Editing a nanobody against a helix-turn-helix regulator

The starting design was a nanobody modelled against a helix-turn-helix transcriptional regulator from Pseudomonadota, with its CDR2 and CDR3 loops resting on the target's helices and the loops between them. All structures and binding effects described here came from a prediction model, not from laboratory measurement.

Target sequence: MQAQRVVAHNLRKLRVKRGISQEALAVDADIDRTYVSRLERGLENPTVAVLERLAGALSAQITDFFVRPRSGEKFPEPLRGGRKPSR

Starting nanobody: QVQLQESGGGLVQAGGSLRLSCAASGSDVSGYAMGWYRQAPGKQREFVAISLTIRTRYAGSVKGRFTISRDNAKNTVYLQMNSLEPEDTAVYYCNVERGFGDYWGQGTQVTVSA

Folding the sequences together gives this model.
């Protein structure tokens, strides 16, 4: 479904931009880590309340999850280097 | 629409301390990520520290020596830099982000002499 893919794309892009892992995001948003992973894969239909918690943790707004991808835009790659919150 | 004004840079001897400030105007930034990047001559701009609404993060090279803090009532982020080394010499840029948008200051020079 296109909407779930758009949310997944923007969620991953924002998380990578902030430099935090899926686990760190899950802790900060009080959401199960496996659910965050499934959201980024487009496998879940999140509630508005879940999106609100995610937006707060990512210094973003709910509307950012619905920004249309630009033509030819690719999903962000996982974080690399020493900026990850590993501990 | 956010405008950033940095201050606190200067010349300091190794082992010394500086405190950088970045005041934001034009919008309330309490929900924004606020942070610091730096660029040494001939190098790419690199991450130093960021204050998200819930979490702070530091580059490995500055962890334990630098502390980021914010005062949302003043729309201001600070970087306390202790135990400065010559390798910390760079232009330090304030950055403010919300969603996919970001804003940058003009930068403030920090020079650490041996």
């Amino acid at each position: 479904m296109q909407a779930q893919r758009v949310v997944a794309h923007n969620l991953r892009k924002l998380r990578v931009k902030r430099g935090i892992s899926q686990e760190a995001l899950a802790v900060d948003a009080d959401i199960d880590r496996t659910y965050v992973s499934r959201l980024e894969r487009g496998l879940e239909n999140p509630t508005v309340a879940v999106l609100e918690r995610l937006a707060g943790a990512l210094s973003a707004q709910i509307t950012d999850f619905f920004v249309r991808p630009r033509s030819g835009e690719k999903f962000p790659e996982p974080l690399r280097g020493g900026r990850k919150p590993s501990r | 629409q956010v405008q950033l004004q940095e201050s606190g840079g200067g010349l300091v001897q190794a082992g010394g301390s500086l405190r950088l400030s970045c005041a934001a105007s034009g919008s309330d930034v309490s929900g924004y990520a606020m942070g610091w990047y730096r660029q040494a001559p001939g190098k790419q701009r690199e991450f130093v520290a960021i204050s998200l609404t819930i979490r702070t993060r530091y580059a490995g090279s500055v962890k334990g020596r630098f502390t980021i803090s914010r005062d949302n009532a003043k729309n201001t982020v600070y970087l306390q830099m202790n135990s400065l080394e010559p390798e910390d010499t760079a232009v330090y840029y304030c950055n403010v982000e919300r969603g996919f948008g970001d804003y940058w200051g003009q930068g403030t020079q920090v020079t650490v002499s041996a």

Residues are numbered sequentially along each chain, without an antibody numbering scheme. CDR2 lay along the target's Arg18, Gly19, Ala24 and Asp28, while CDR3 met its basic pair Lys17 and Arg18 and a patch around Leu14 and Val67.

Round 1 made the edit G99Y in CDR3, where the glycine's backbone had hydrogen-bonded to the target's Arg18 and Ser59. The variant came out far behind in the prediction, with no reliable placement on the target. A backbone lying this close probably left little room for a ring.

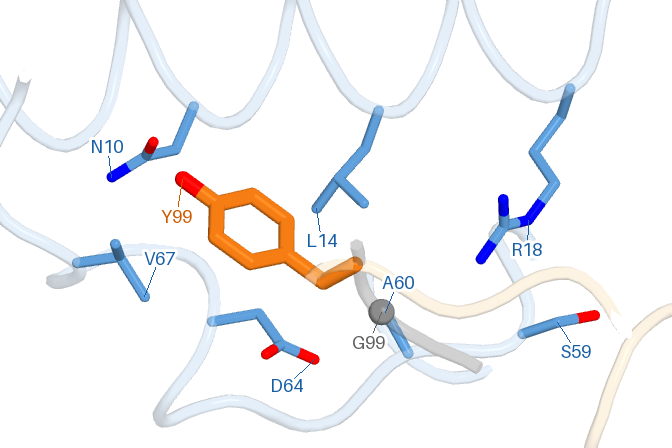
G99Y near target Arg18 and Ser59, with the old side chain gray, the new one orange and target residues blue. In every panel, a dashed line is a polar contact in that particular model; the text counts only contacts that most of the models share.

Round 2 combined R55L, R57N, R98E and F100H. On the target, Arg55 had formed a salt bridge with Asp28, Arg57 had hydrogen-bonded to the backbone of Arg18, Gly19 and Arg83, Arg98 had leaned on Gln61, and Phe100 had covered Asn10, Lys13, Leu14, Asp64 and Val67. By the model, binding became far less likely. No convincing arrangement emerged, and no one edit could be blamed.

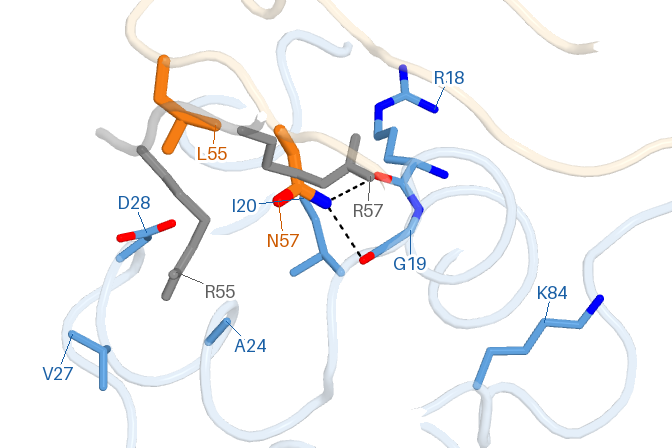
R57N and R55L with target Arg18, Gly19, Ala24 and Asp28.

Round 3 replaced the same residues through R55K, R57Q, R98N and F100W. This version also fell far behind, without a settled pose. Lysine kept the charge facing the target's Asp28, but that alone could not carry the whole set.

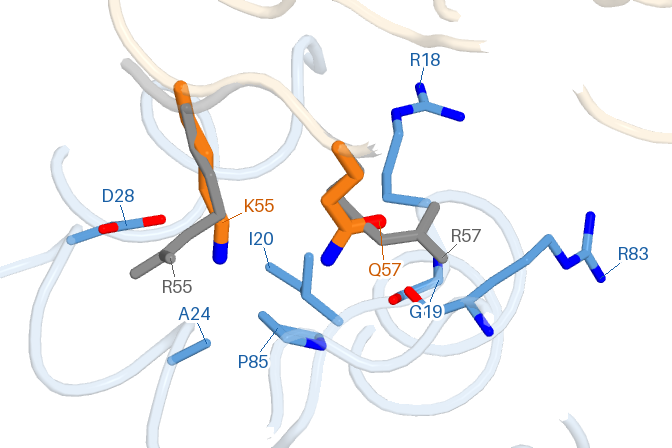
R57Q and R55K with target Arg18, Gly19 and Asp28.

Round 4 joined A33R, E97L, R98D and F100Y. Besides the Arg98 and Phe100 contacts, this involved Ala33, which grazed the target's Arg18 and Ser59, and Glu97, salt-bridged to its Lys17 and Arg18. Predicted binding was far less likely and the placement uncertain. An arginine introduced near the target's Arg18 may have been repelled, though it was not tested alone.

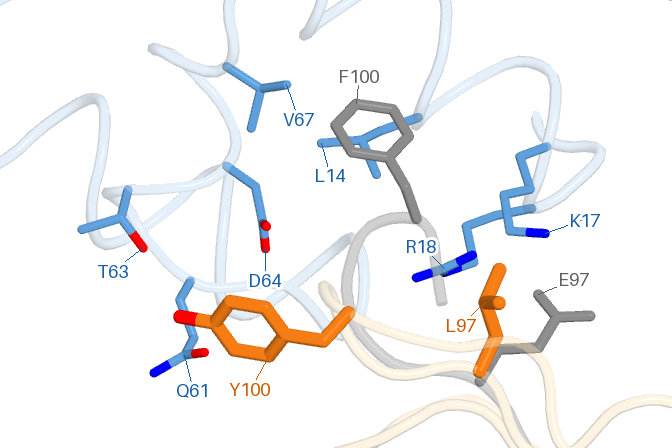
F100Y and E97L with target Leu14, Lys17, Arg18 and Val67.

In round 5 the edits were Y32P, A33E, R55S and F100Y. Tyr32 and Ala33 had brushed the target's Ser59, Arg55 had held its Asp28, and Phe100 had covered its Leu14 patch. The prediction put the variant far behind and found no dependable pose. The removed salt bridge and a proline constraining CDR1 were both possible causes.

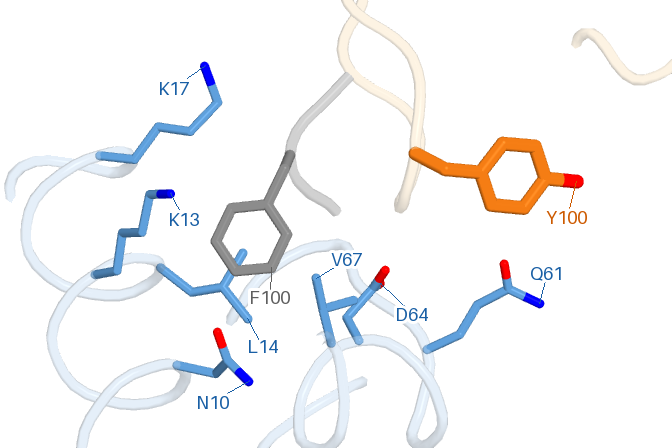
F100Y with target Lys13, Leu14, Asp64 and Val67.

Round 6 tried G31P, Y32E, T53D and Y58W. Gly31 and Tyr32 had only skimmed the target's Ser59, Thr53 had hydrogen-bonded to its Gly56 backbone, and Tyr58 had no lasting contact. The model judged this design far less likely to bind and could not place it firmly. Aspartate normally cannot donate a hydrogen bond as threonine does, which may have contributed.

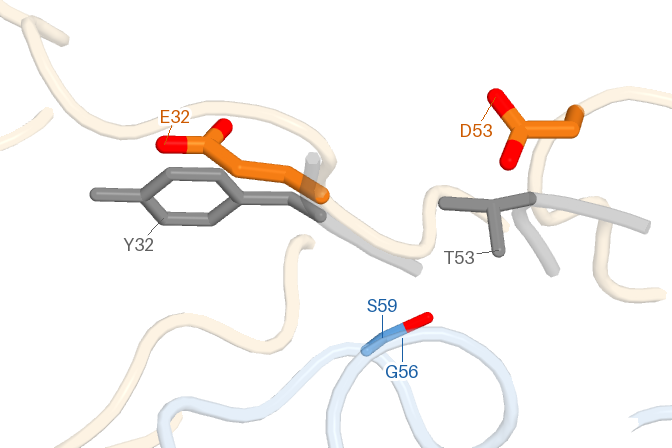
T53D and Y32E with target Gly56 and Ser59.

Round 7 made E97Y alone, replacing the salt-bridge partner of the target's Lys17 and Arg18. It came out far behind, with no trustworthy pose. Either the lost charge or the bulky ring could have been responsible.

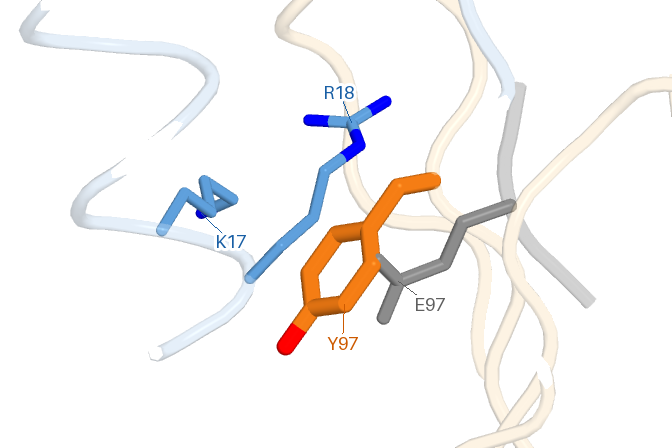
E97Y with target Lys17 and Arg18.

Round 8 brought together G31L, R55E, R57Y and R98L, changing the glycine near the target's Ser59 and the arginines at its Asp28, Gly19 and Gln61. Binding was far less likely by the model, and the pose was unresolved. Glutamate facing the target's Asp28 would set like charges together, one plausible cause among several.

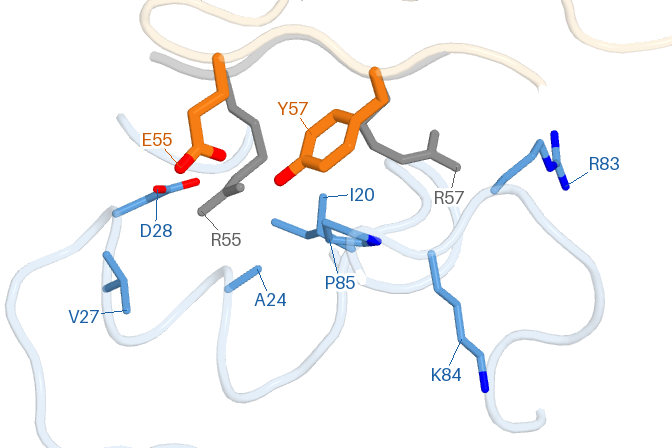
R57Y and R55E with target Ile20, Ala24, Asp28 and Arg83.

Round 9 isolated R57Y, where arginine had bonded to the target's backbone and lain against Gly19 and Arg83. The variant dropped far behind in the prediction and lacked a clear placement. A rigid ring may have followed this loop poorly compared with a flexible chain.

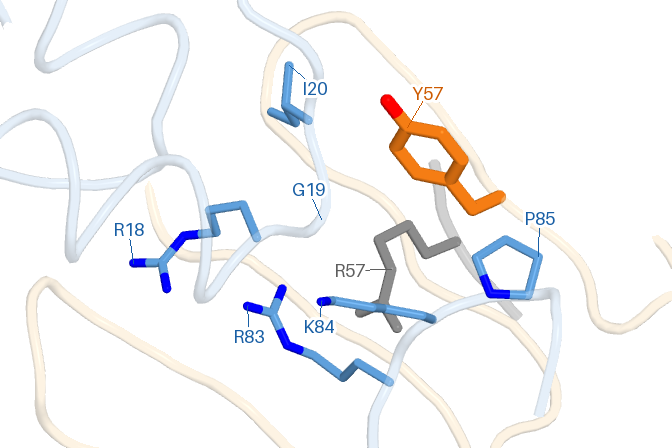
R57Y with target Arg18, Gly19, Ile20 and Arg83.

Round 10 tested F100E, removing the ring that lay over the target's Leu14 and Val67. The model found it far less likely to bind, with no stable pose. A carboxylate probably suited this partly hydrophobic patch badly, especially beside the target's Asp64.

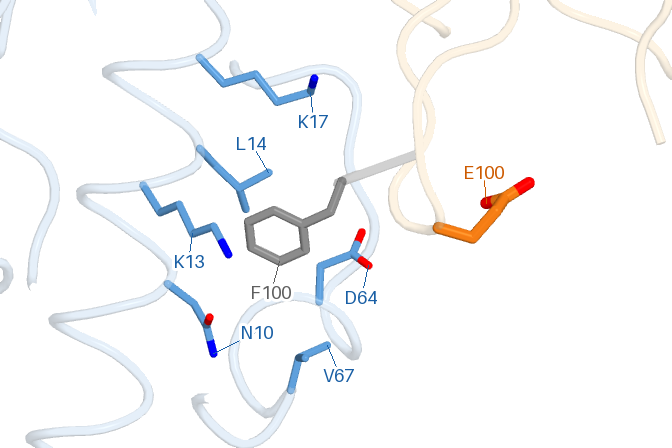
F100E with target Leu14, Asp64 and Val67.

Round 11 made G31L alone, at the CDR1 glycine that skimmed the target's Ser59. It came out ahead in the prediction and became the best design so far. Leucine still only grazed Ser59, while the binder's Arg57 gained packing against the target's Ile20. The local contacts did not explain the gain, although replacing glycine may have steadied the loop.

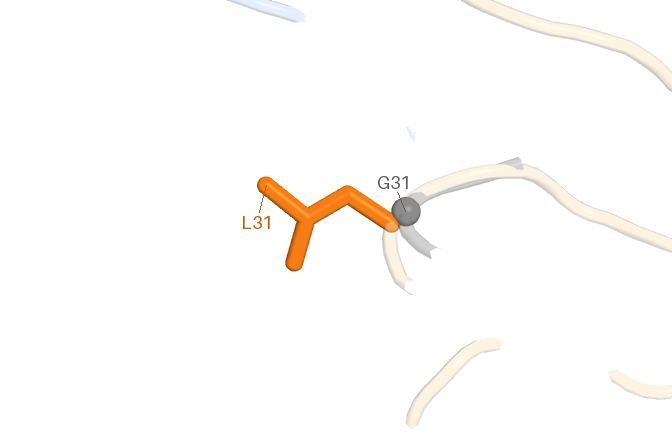
G31L, with no target residue close enough to be drawn.

Round 12 added Y32R, L52H, R55Y and D102I to the Leu31 design. On the target, Tyr32 had brushed Ser59, Leu52 had rested against Arg18 and Ile20, and Arg55 and Asp102 had formed salt bridges with Asp28 and Lys17, respectively. The result was far behind the best design so far, without a credible pose. Giving up both charge pairs may have been costly.

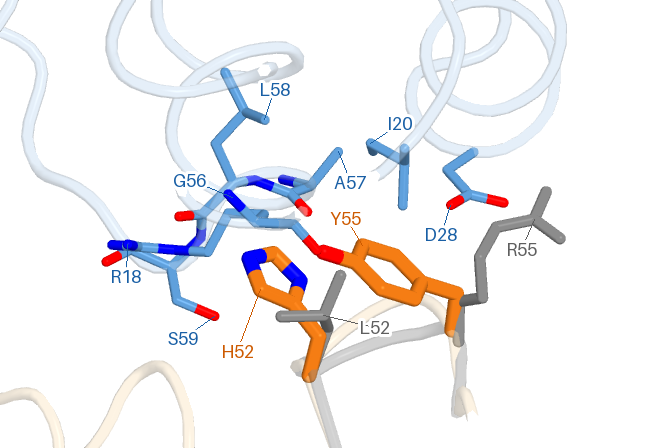
R55Y and L52H with target Arg18, Ile20 and Asp28.

Round 13 applied R57M, E97L, R98K and G101T to the Leu31 design. Arg57 had bonded to the backbone of the target's Arg18 and Gly19, Glu97 had paired with its Lys17 and Arg18, Arg98 had only light contacts, and Gly101 had no steady one. The variant was more likely to bind, by the model, and all four edits were carried forward.

The pose shifted. Met57 lay against the target's Gly19 and Ile20 and Leu97 against its Lys17 and Arg18, while Lys98 and Thr101 made no lasting contact. The binder's Ile50 reached Arg18, and its Thr53 gained hydrogen bonds to the target's Ser59 as Ala33 and Gly99 lost theirs; Leu52 left the target's Ile20. Lysine and arginine have long nonpolar stems, so packing on them may have compensated for the lost salt bridges, but no edit could be credited alone.

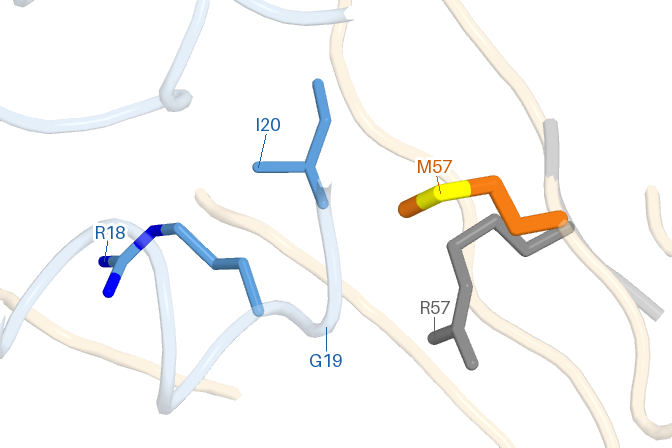
R57M with target Arg18, Gly19 and Ile20.

Round 14 introduced Y32R, R55E, L97W and F100Y. Tyr32 had skimmed the target's Ser59 and Gln61, Arg55 had held its Ala24 and Asp28, Leu97 had lain on its basic pair, and Phe100 had covered its Leu14 patch. The prediction placed this far behind the best design so far, with no firm pose. Repulsion from Asp28 and crowding by tryptophan were plausible causes.

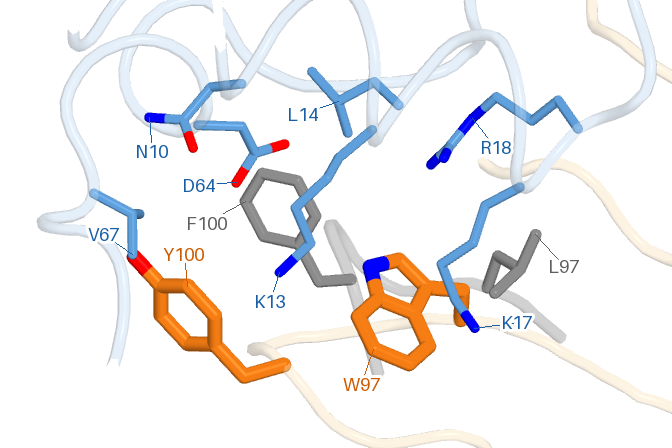
F100Y and L97W with target Leu14, Lys17, Arg18 and Val67.

Round 15 made A33N, at an alanine in light contact with the target's Arg18 and Ser59. By the model, it was far less likely to bind. Asparagine did pack against Arg18 and hydrogen-bond to the target's Ser59 and Leu58 backbone, and the binder's Leu52 regained Ile20. However, Ile50, Ile54 and Arg55 lost their packing on the target's Arg18, Ala57 and Asp28, respectively. The new bonds apparently came at the expense of the CDR2 fit.

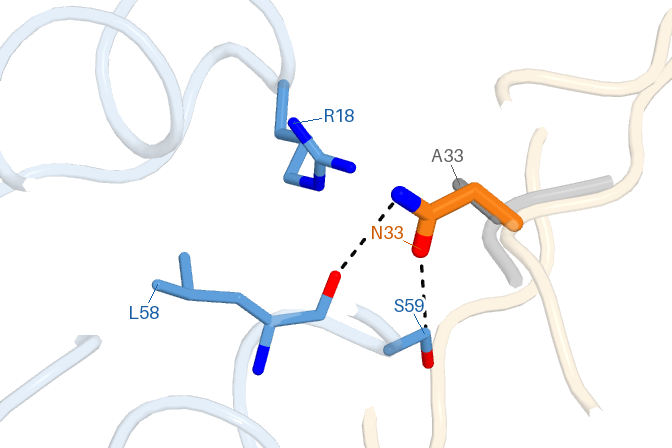
A33N with target Arg18, Leu58 and Ser59.

Round 16 tried F100V, where the ring had spanned the target's Asn10, Lys13, Leu14, Asp64 and Val67. It came out about level in the prediction and was not kept. Valine touched a smaller patch formed by the target's Lys13, Leu14 and Lys17. Set beside F100E, this suggested that nonpolar character mattered more than the ring.

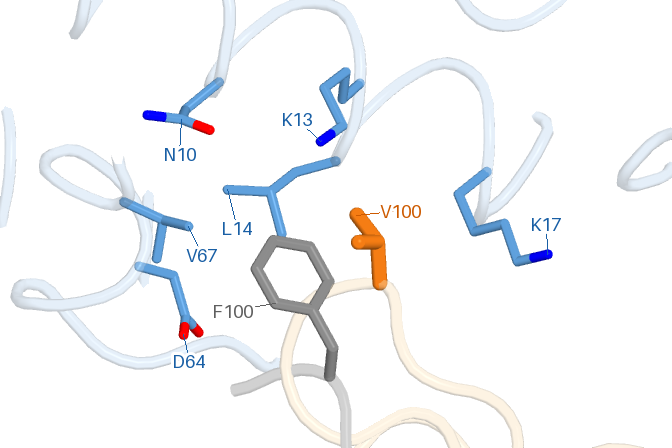
F100V with target Lys13, Leu14, Lys17 and Val67.

Round 17 combined L31K, Y32D, G99L and F100D. Leu31 and Tyr32 had grazed the target around Ser59, Gly99 had bonded through its backbone to Arg18, and Phe100 had occupied the Leu14 patch. The variant came out behind in the prediction. In a shifted pose, Leu99 took over that patch, while Asp100 formed a salt bridge with the target's Lys13 but sat near its like-charged Glu73. Lys31 and Asp32 still only brushed Ser59, and Leu97 lost its packing on the target's Lys17. Refilling the patch with leucine may have limited the damage.

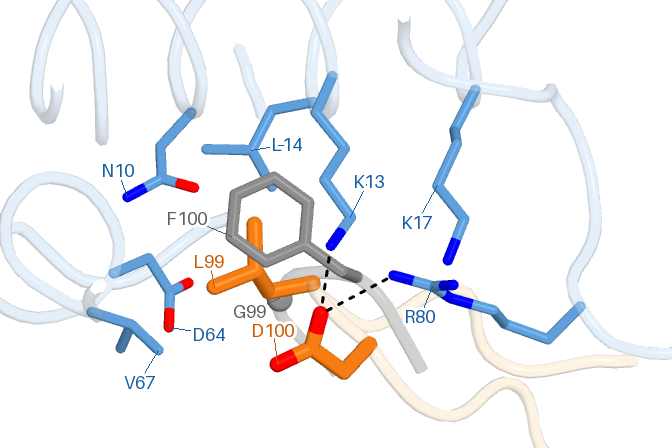
F100D and G99L with target Lys13, Leu14, Asp64 and Val67.

The best design overall was that of round 13, carrying G31L, R57M, E97L, R98K and G101T. It was far more likely to bind than the start, by the model, and its interface was predicted with confidence.

Final nanobody: QVQLQESGGGLVQAGGSLRLSCAASGSDVSLYAMGWYRQAPGKQREFVAISLTIRTMYAGSVKGRFTISRDNAKNTVYLQMNSLEPEDTAVYYCNVLKGFTDYWGQGTQVTVSA

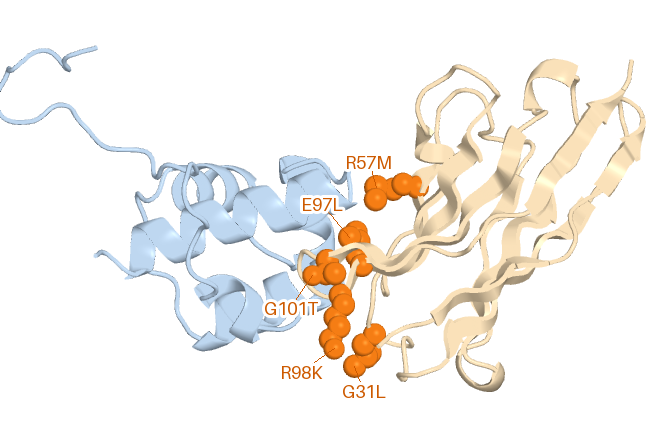
The final complex, with the target pale blue, the binder pale orange and side chains that differ from the start as orange spheres.

Against this target, the predictions favored nonpolar packing bordered by charge pairs. The binder's Ile50, Leu52 and Leu97 gathered around the target's Arg18, flexible Met57 followed its Gly19 and Ile20, and phenylalanine or valine at binder position 100 covered its Leu14. Arg55 paired with the target's Asp28, Asp102 paired with its Lys17, and Thr53 hydrogen-bonded to its Gly56 and Ser59, although these three were only ever replaced alongside other edits. Leucine at binder position 31 was favored despite scant contact, as were small residues at 33 and 99. The predictions argued against tyrosine at 57, 97 or 99, glutamate at 100, and extra hydrogen bonds gained at the cost of CDR2 packing.